Minibinder mutations against a cupin domain protein

The target is (S)-ureidoglycine aminohydrolase cupin domain-containing protein.

Target sequence: MTTPNFLSVDTDSVEPEAGAPAPDRLISGDPKFRTWNVEERDGGLYAGIWESTPGKWRIVYDEWEFCHILSGVSVISEDGGEARTVRAGDSFVLRPGFKGSWEVLETTRKEYVIKL

Starting binder sequence: QNMSFDEQVEAAKFIVRAAQNGLSDKILIRELERKFGNEEIKEKLKELKKELKKAKDAYEKAELIKEFVRKYFSEELYEELLNV

Modelled complex:
């Protein structure tokens, strides 16, 4: 239960927003996004839950993002670097300047904190 | 509080790029309000939020933000966004 100084991050308290990658960023499949934007604070701080169905698209990060994978399987590849498979229980950070791709092999849901 | 033209350009480019990169509608609207907001713009951002919800992908959302800048800020700022 949420109080003035305690906020649950879940999919029950807000309606999700639909999304999809730009066509020129799409590599394969037809991924569809849902984003539950639960928290926003002054200074460009956001937290919530995101989900995507299978597909692969190019990602470019101008923000800082902490990710914790709740379910599914994805592969995150950096230009000129390694591919990393992420699954439920994995946590990682993507920093401003990251360029590469996100591939969803099994519908992936994550919790996130974004700082812009 | 008051941004120079160059600062306005950098803020607007960042937000357009955020749309291109797939950040959510709520983030895009909040960042526009944070960087460019005033009492007159708040109502127009509500209208933009409705349009963003109808957009089919990140490309359309980025284009909606560029047109919002053109309509409510300046042609000169809009021209700077053509290269984003």
């Amino acid at each position: 239960m949420t109080t003035p100084n305690f906020l649950s991050v879940d999919t029950d308290s807000v309606e999700p927003e639909a999304g999809a990658p730009a066509p020129d960023r799409l590599i394969s499949g037809d991924p569809k996004f849902r984003t539950w934007n639960v928290e926003e604070r002054d200074g460009g701080l956001y937290a919530g839950i995101w989900e995507s169905t299978p597909g692969k698209w190019r990602i470019v990060y101008d923000e800082w993002e902490f990710c914790h994978i709740l379910s599914g399987v994805s592969v995150i590849s950096e230009d000129g670097g390694e591919a990393r498979t992420v699954r439920a229980g994995d946590s990682f950070v993507l920093r401003p300047g990251f360029k590469g791709s996100w591939e969803v092999l099994e519908t992936t849901r994550k919790e996130y904190v974004i700082k812009l | 509080q008051n941004m120079s033209f160059d600062e306005q350009v950098e803020a607007a480019k960042f937000i357009v790029r955020a749309a291109q990169n797939g950040l959510s509608d709520k983030i895009l609207i909040r960042e526009l309000e944070r960087k460019f907001g005033n009492e007159e713009i708040k109502e127009k951002l509500k209208e933009l939020k409705k349009e963003l919800k109808k957009a089919k992908d990140a490309y359309e959302k980025a284009e909606l933000i560029k047109e919002f800048v053109r309509k409510y800020f300046s042609e000169e700022l809009y021209e700077e966004l053509l290269n984003v």

All structures and binding effects described here are inferred by computation, and none is measured.

Mutant 1. F14->L + R17->E sharply decreases predicted affinity relative to the starting binder, the first parent sequence. Leucine keeps the phenylalanine's contacts with target D62 and L116. The glutamate pairs with target R25, but replaces a salt bridge to D62 with a nearby like charge. That repulsion is a plausible cost, though neither mutation is isolated.

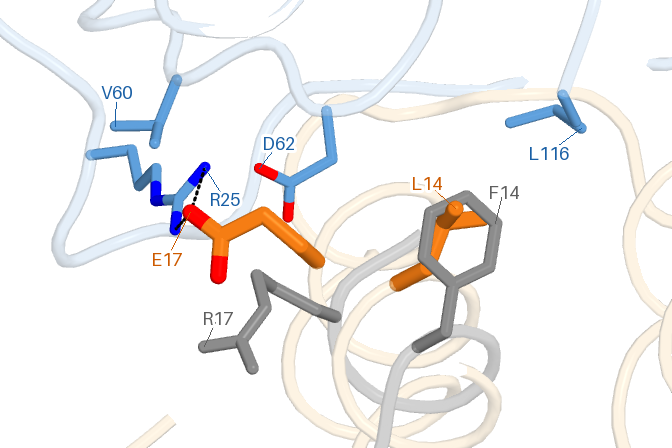
R17->E and F14->L near target R25, V60, D62 and L116, with old side chains gray, new ones orange and target residues blue. In every panel, a dashed line is a polar contact in that particular model; the text counts only contacts that most of the models share.

Mutant 2. With K26->R, predicted affinity is essentially unchanged. On binder helix 2, arginine gains a salt bridge to target E40 and gives up a hydrogen bond to the backbone of N37. The effects may cancel, and the parent sequence stays.

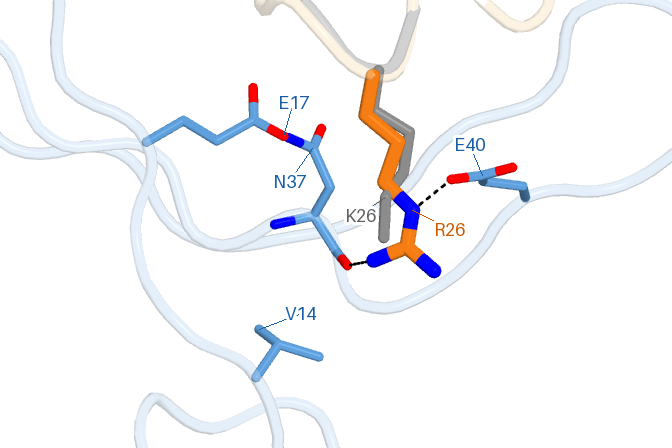
K26->R beside target E17, N37 and E40.

Mutant 3. R17->E + E31->D + R34->K + Y59->F causes a large decrease in predicted affinity. The binder cannot be placed reliably, so its new contacts are unknown. The charge reversal may again repel target D62, and the shorter acid at binder position 31 may fail to reach target Y46.

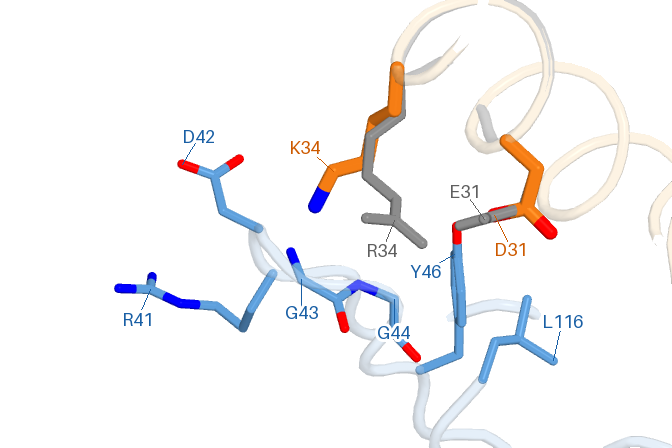
E31->D and R34->K laid onto the parent's pose, near target G43, Y46 and L116.

Mutant 4. For E31->Y + D57->Y, predicted affinity falls steeply. In the parent, binder E31 hydrogen-bonds to target Y46 and loop residue D57 rests against target A20 and P23. Bulky rings may fit these sites poorly, but the modelled complex is too uncertain to tell.

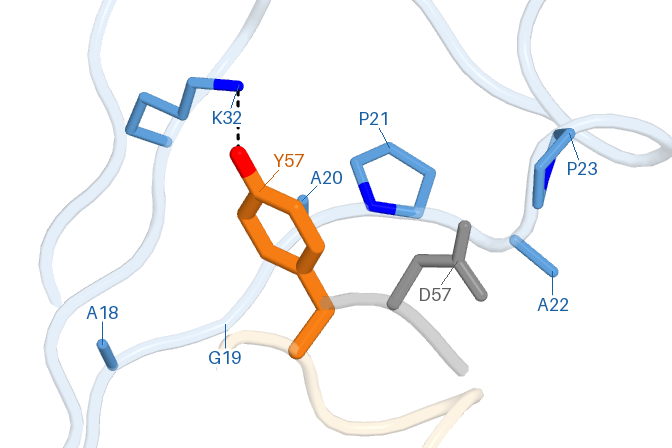
D57->Y beside target A20, P21, A22 and P23.

Mutant 5. S24->N + I27->F greatly decreases predicted affinity, and no dependable binding arrangement emerges. The parent's S24 sits against target T35 and N37, and its I27 against target Y46. Both replacements are larger, so crowding is a possible cause.

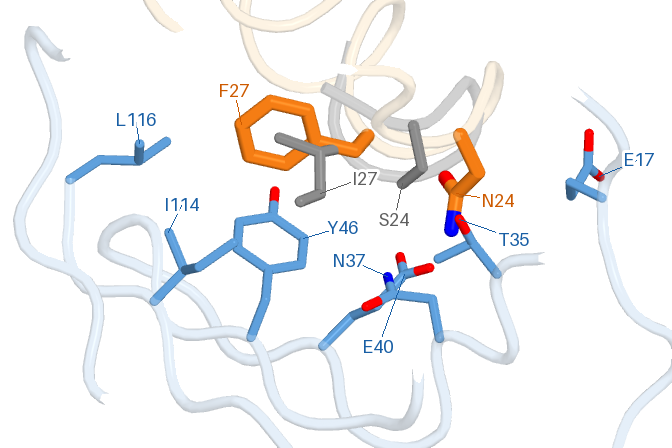
S24->N and I27->F near target T35, N37 and Y46.

Mutant 6. Q20->S + L23->F + S24->G + K26->S leaves predicted affinity about level. Binder F23 reaches beyond target E63 to the hydrophobic I114 and L116, while S26 hydrogen-bonds to target E17 and N37. Binder positions 20 and 24 lose most of their contact, perhaps offsetting those gains. The mutations are not kept.

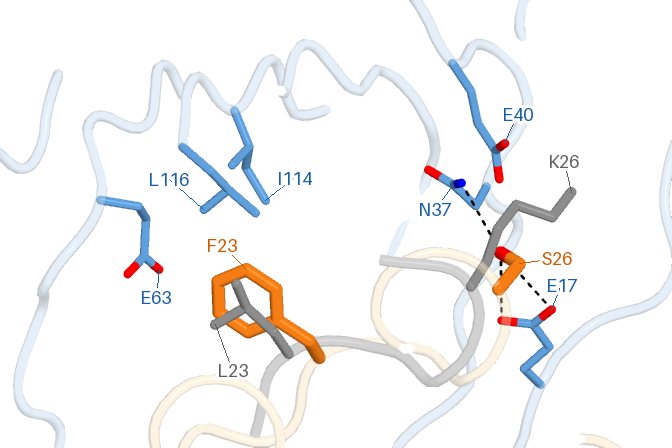
K26->S and L23->F among target E17, N37, E63, I114 and L116.

Mutant 7. F14->M alone decreases predicted affinity by a wide margin. Methionine on binder helix 1 still touches target D62 but no longer L116, and binder N21 loses its hydrogen bond to D62. The rigid aromatic ring may seat this helix in a way that a flexible chain cannot.

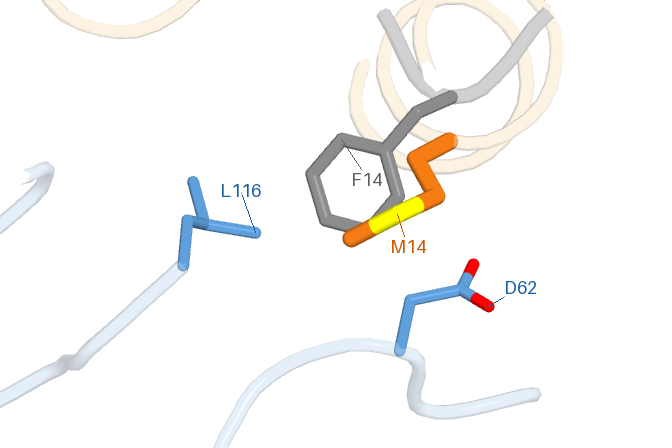
F14->M beside target D62 and L116.

Mutant 8. With R17->Y + R30->E + R34->P + D57->K, predicted affinity drops far below the parent's. There is no trustworthy pose to inspect. On chemical grounds, tyrosine cannot keep the salt bridge to target D62, binder E30 would face the acidic target E40 and D42, and proline may disrupt binder helix 2.

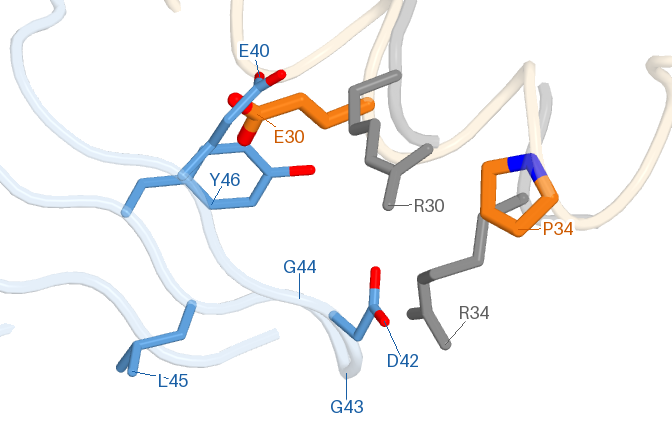
R30->E and R34->P laid onto the parent's pose, near target E40, D42, G43 and Y46.

Mutant 9. D57->N increases predicted affinity and enters the parent sequence. Asparagine lies against target A20 and P23 just as aspartate does, and binder K26 loses its hydrogen bond to the target N37 backbone, so the contacts do not explain the gain. A neutral amide may be easier than a charge to hold against these nonpolar residues.

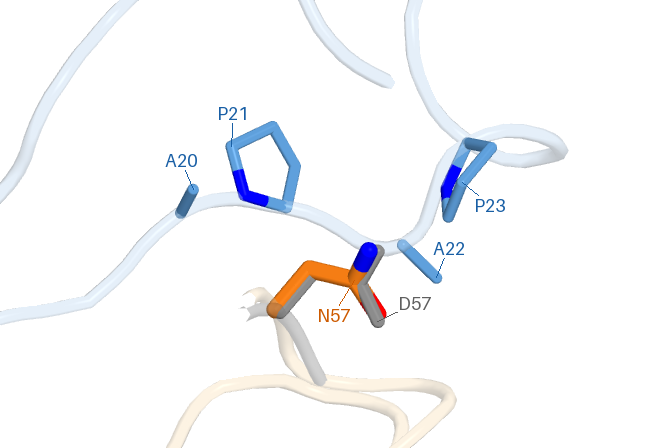
D57->N beside target A20 and P23.

Mutant 10. F14->K + N21->H + S24->G + E31->A strongly decreases predicted affinity and leaves the binder's placement unresolved. The mutant gives up the aromatic ring against target L116, along with side chains that hydrogen-bond to target V60, N37 and Y46. Any of these losses could contribute.

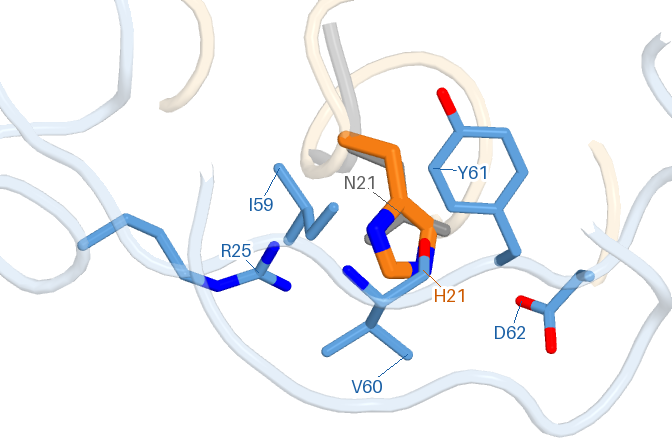
N21->H laid onto the parent's pose, near target R25, V60 and D62.

Mutant 11. After R30->S + E31->I + N57->D + A58->D, predicted affinity holds roughly steady. Binder S30 trades a salt bridge for hydrogen bonds to target E40 and Y46, and binder D58 adds contact with target P21. These may compensate for position 31 losing its bond to Y46 and for binder F14 losing its packing. The parent sequence is retained.

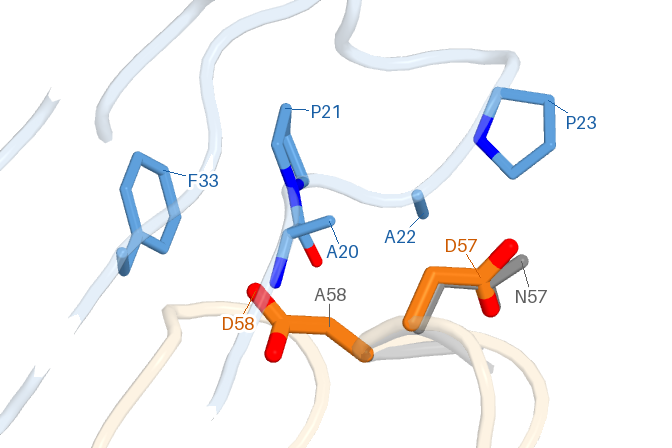
A58->D and N57->D along target A20, P21, A22 and P23.

Mutant 12. F14->L + R17->K + K26->R + I65->V brings a steep decrease in predicted affinity. Binder K17 touches target D62 without forming the salt bridge, and L14 keeps only target L116. Since K26->R alone is neutral in mutant 2 and binder position 65 has no lasting target contact, the helix 1 mutations are the likelier causes.

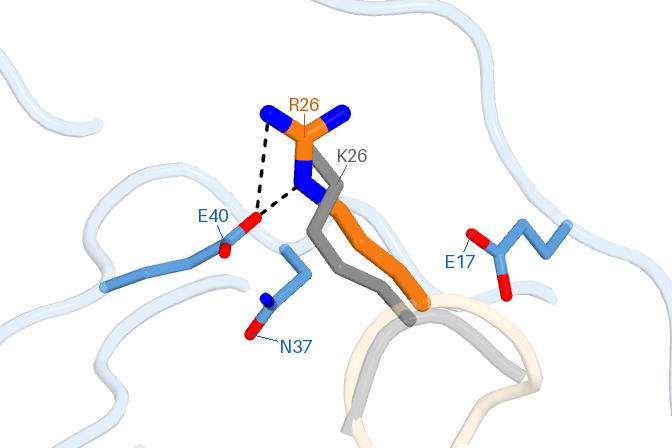
K26->R near target E17, N37 and E40.

Mutant 13. With A18->L + K49->Y, predicted affinity increases, and both mutations are carried forward. Neither original residue contacts the target consistently. Now L18 on binder helix 1 makes hydrophobic contact with target L116, while Y49 on helix 3 lies against target E17 and hydrogen-bonds to it. Either extension of the interface could account for the gain.

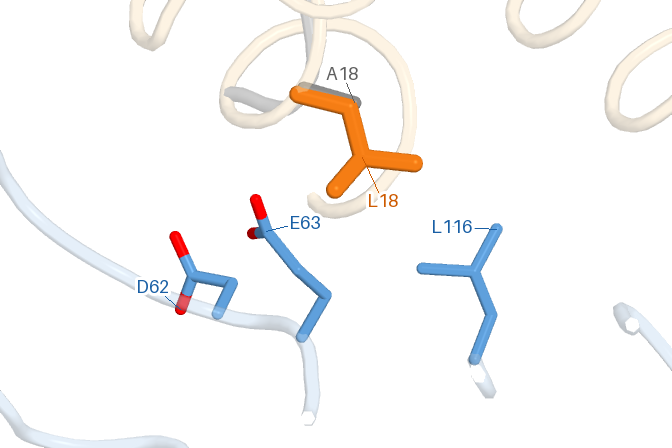
A18->L beside target D62, E63 and L116.

Mutant 14. K26->N + I27->W lowers predicted affinity severely, and the prediction settles on no clear complex. As in mutant 5, an aromatic residue replaces the binder isoleucine that meets target Y46. This suggests limited room there, although both mutants carry a second mutation.

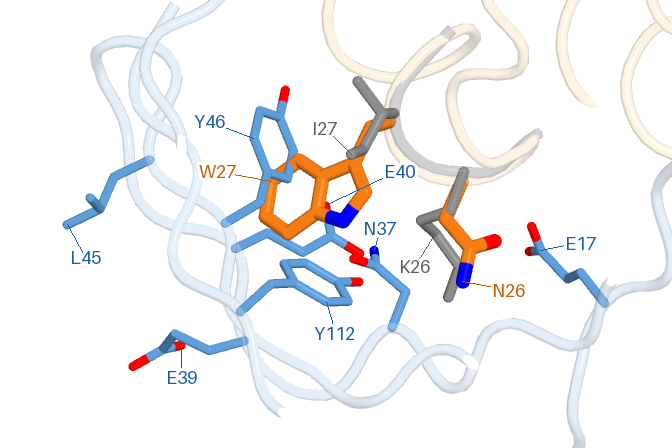
I27->W and K26->N laid onto the parent's pose, near target N37, E40 and Y46.

Mutant 15. F14->H + D25->H + E31->V + A58->W yields a large decrease in predicted affinity. The tryptophan spreads across target A20 to A22, R25, F33 and W57, and binder H25 adds a hydrogen bond to target E17. However, binder H14 and V31 only graze the target. The added surface apparently cannot make up for weakened contacts around target D62, Y46 and L116.

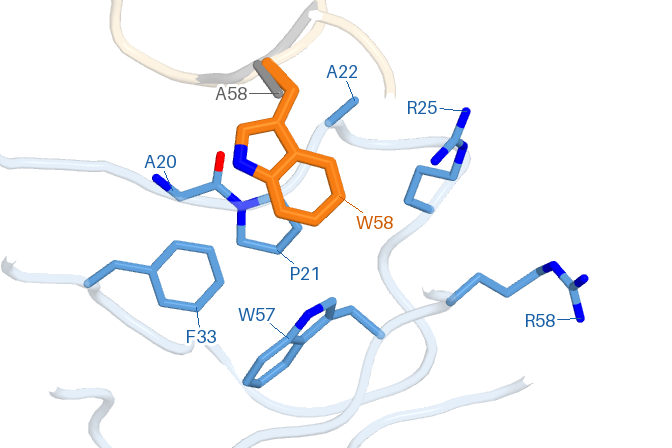
A58->W among target A20, P21, A22, R25, F33 and W57.

Mutant 16. For S24->T + E31->I, predicted affinity decreases sharply. Threonine gains a hydrogen bond to target N37, but isoleucine loses the one to Y46, and binder F14, Y49 and K61 also shed contacts. E31->I is tolerated in mutant 11, where binder S30 bonds to Y46 instead, so leaving that tyrosine without a partner may be the cost here.

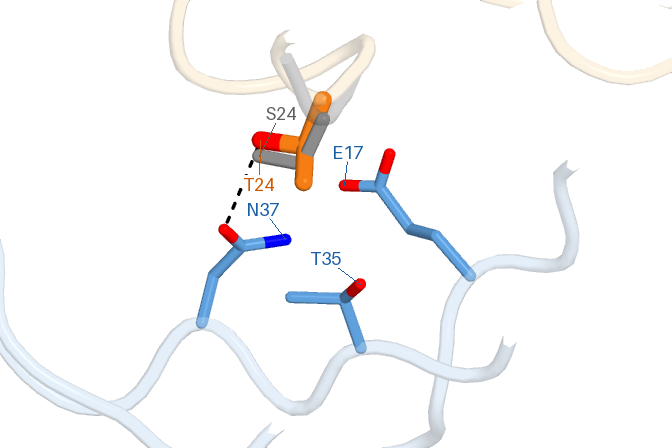
S24->T beside target E17, T35 and N37.

Mutant 17. R17->K + A58->Q decreases predicted affinity. Glutamine preserves the backbone hydrogen bond to target A20, whereas lysine hardly reaches target D62. As in mutant 12, a positive charge seems insufficient without arginine's longer reach and forked tip.

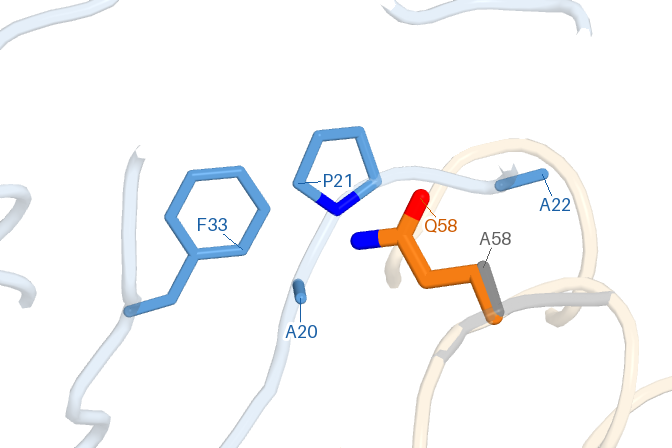
A58->Q near target A20, P21, A22 and F33.

Mutant 18. L23->N + D25->A + K26->R + K53->R increases predicted affinity and becomes the parent sequence. Binder N23 hydrogen-bonds to target E63, which binder L18 and N21 now also engage. Binder A25 removes a like charge beside target E17 while keeping the backbone bond to it. Binder R53 forms a salt bridge to E17, as Y49 lets go of it, and bonds to the target P16 backbone. R26 keeps the lysine's contacts. Better charge matching around target E17 is a plausible explanation, but no single mutation can be credited.

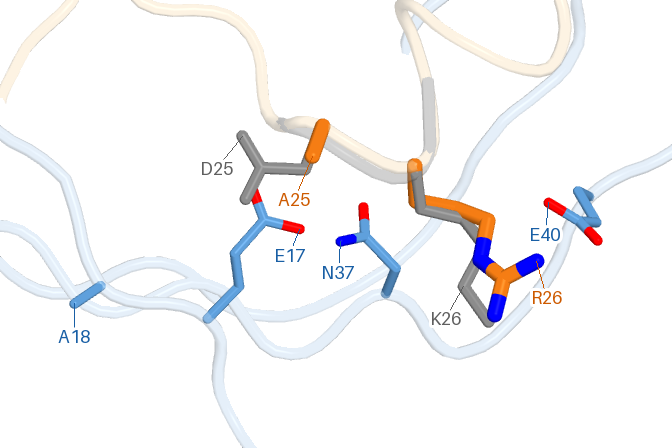
K26->R and D25->A near target E17, A18, N37 and E40.

The best design overall is mutant 18, with predicted affinity far above that of the starting binder. It carries A18->L + L23->N + D25->A + K26->R + K49->Y + K53->R + D57->N, and its interface is predicted with confidence.

Final binder sequence: QNMSFDEQVEAAKFIVRLAQNGNSARILIRELERKFGNEEIKEKLKELYKELRKAKNAYEKAELIKEFVRKYFSEELYEELLNV

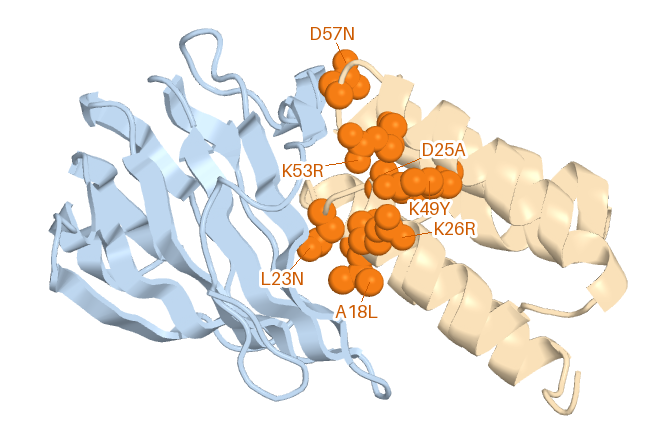
The whole final complex, with the target pale blue, the binder pale orange and side chains that differ from the start as orange spheres.

The predictions favor a binder that meets this target's acidic residues with arginines and neutral hydrogen-bond donors while covering its hydrophobic spots. Around target D62, E63 and L116, that means phenylalanine at binder position 14 and arginine at 17, supported by leucine at 18 and asparagines at 21 and 23. Around target E40 and Y46, the favored binder residues are a compact hydrophobic I27, a salt-bridging R30 and a hydrogen-bond partner for the tyrosine, here E31. A small serine at binder position 24 fits against target T35 and N37.

At target E17, the predictions favor backbone hydrogen bonds from binder positions 25 and 26, an uncharged side chain at 25 and arginine at 53. Along target A20 to P23, they favor neutral asparagine at binder position 57, with the backbone of 58 bonded to A20.

They disfavor methionine at binder position 14. Less certainly, because these mutations come in combinations, they also disfavor the other tested replacements of F14 and R17, aromatic residues at 27 and leaving target Y46 without a hydrogen bond. Extra contact elsewhere, even from a tryptophan, does not by itself ensure higher predicted affinity.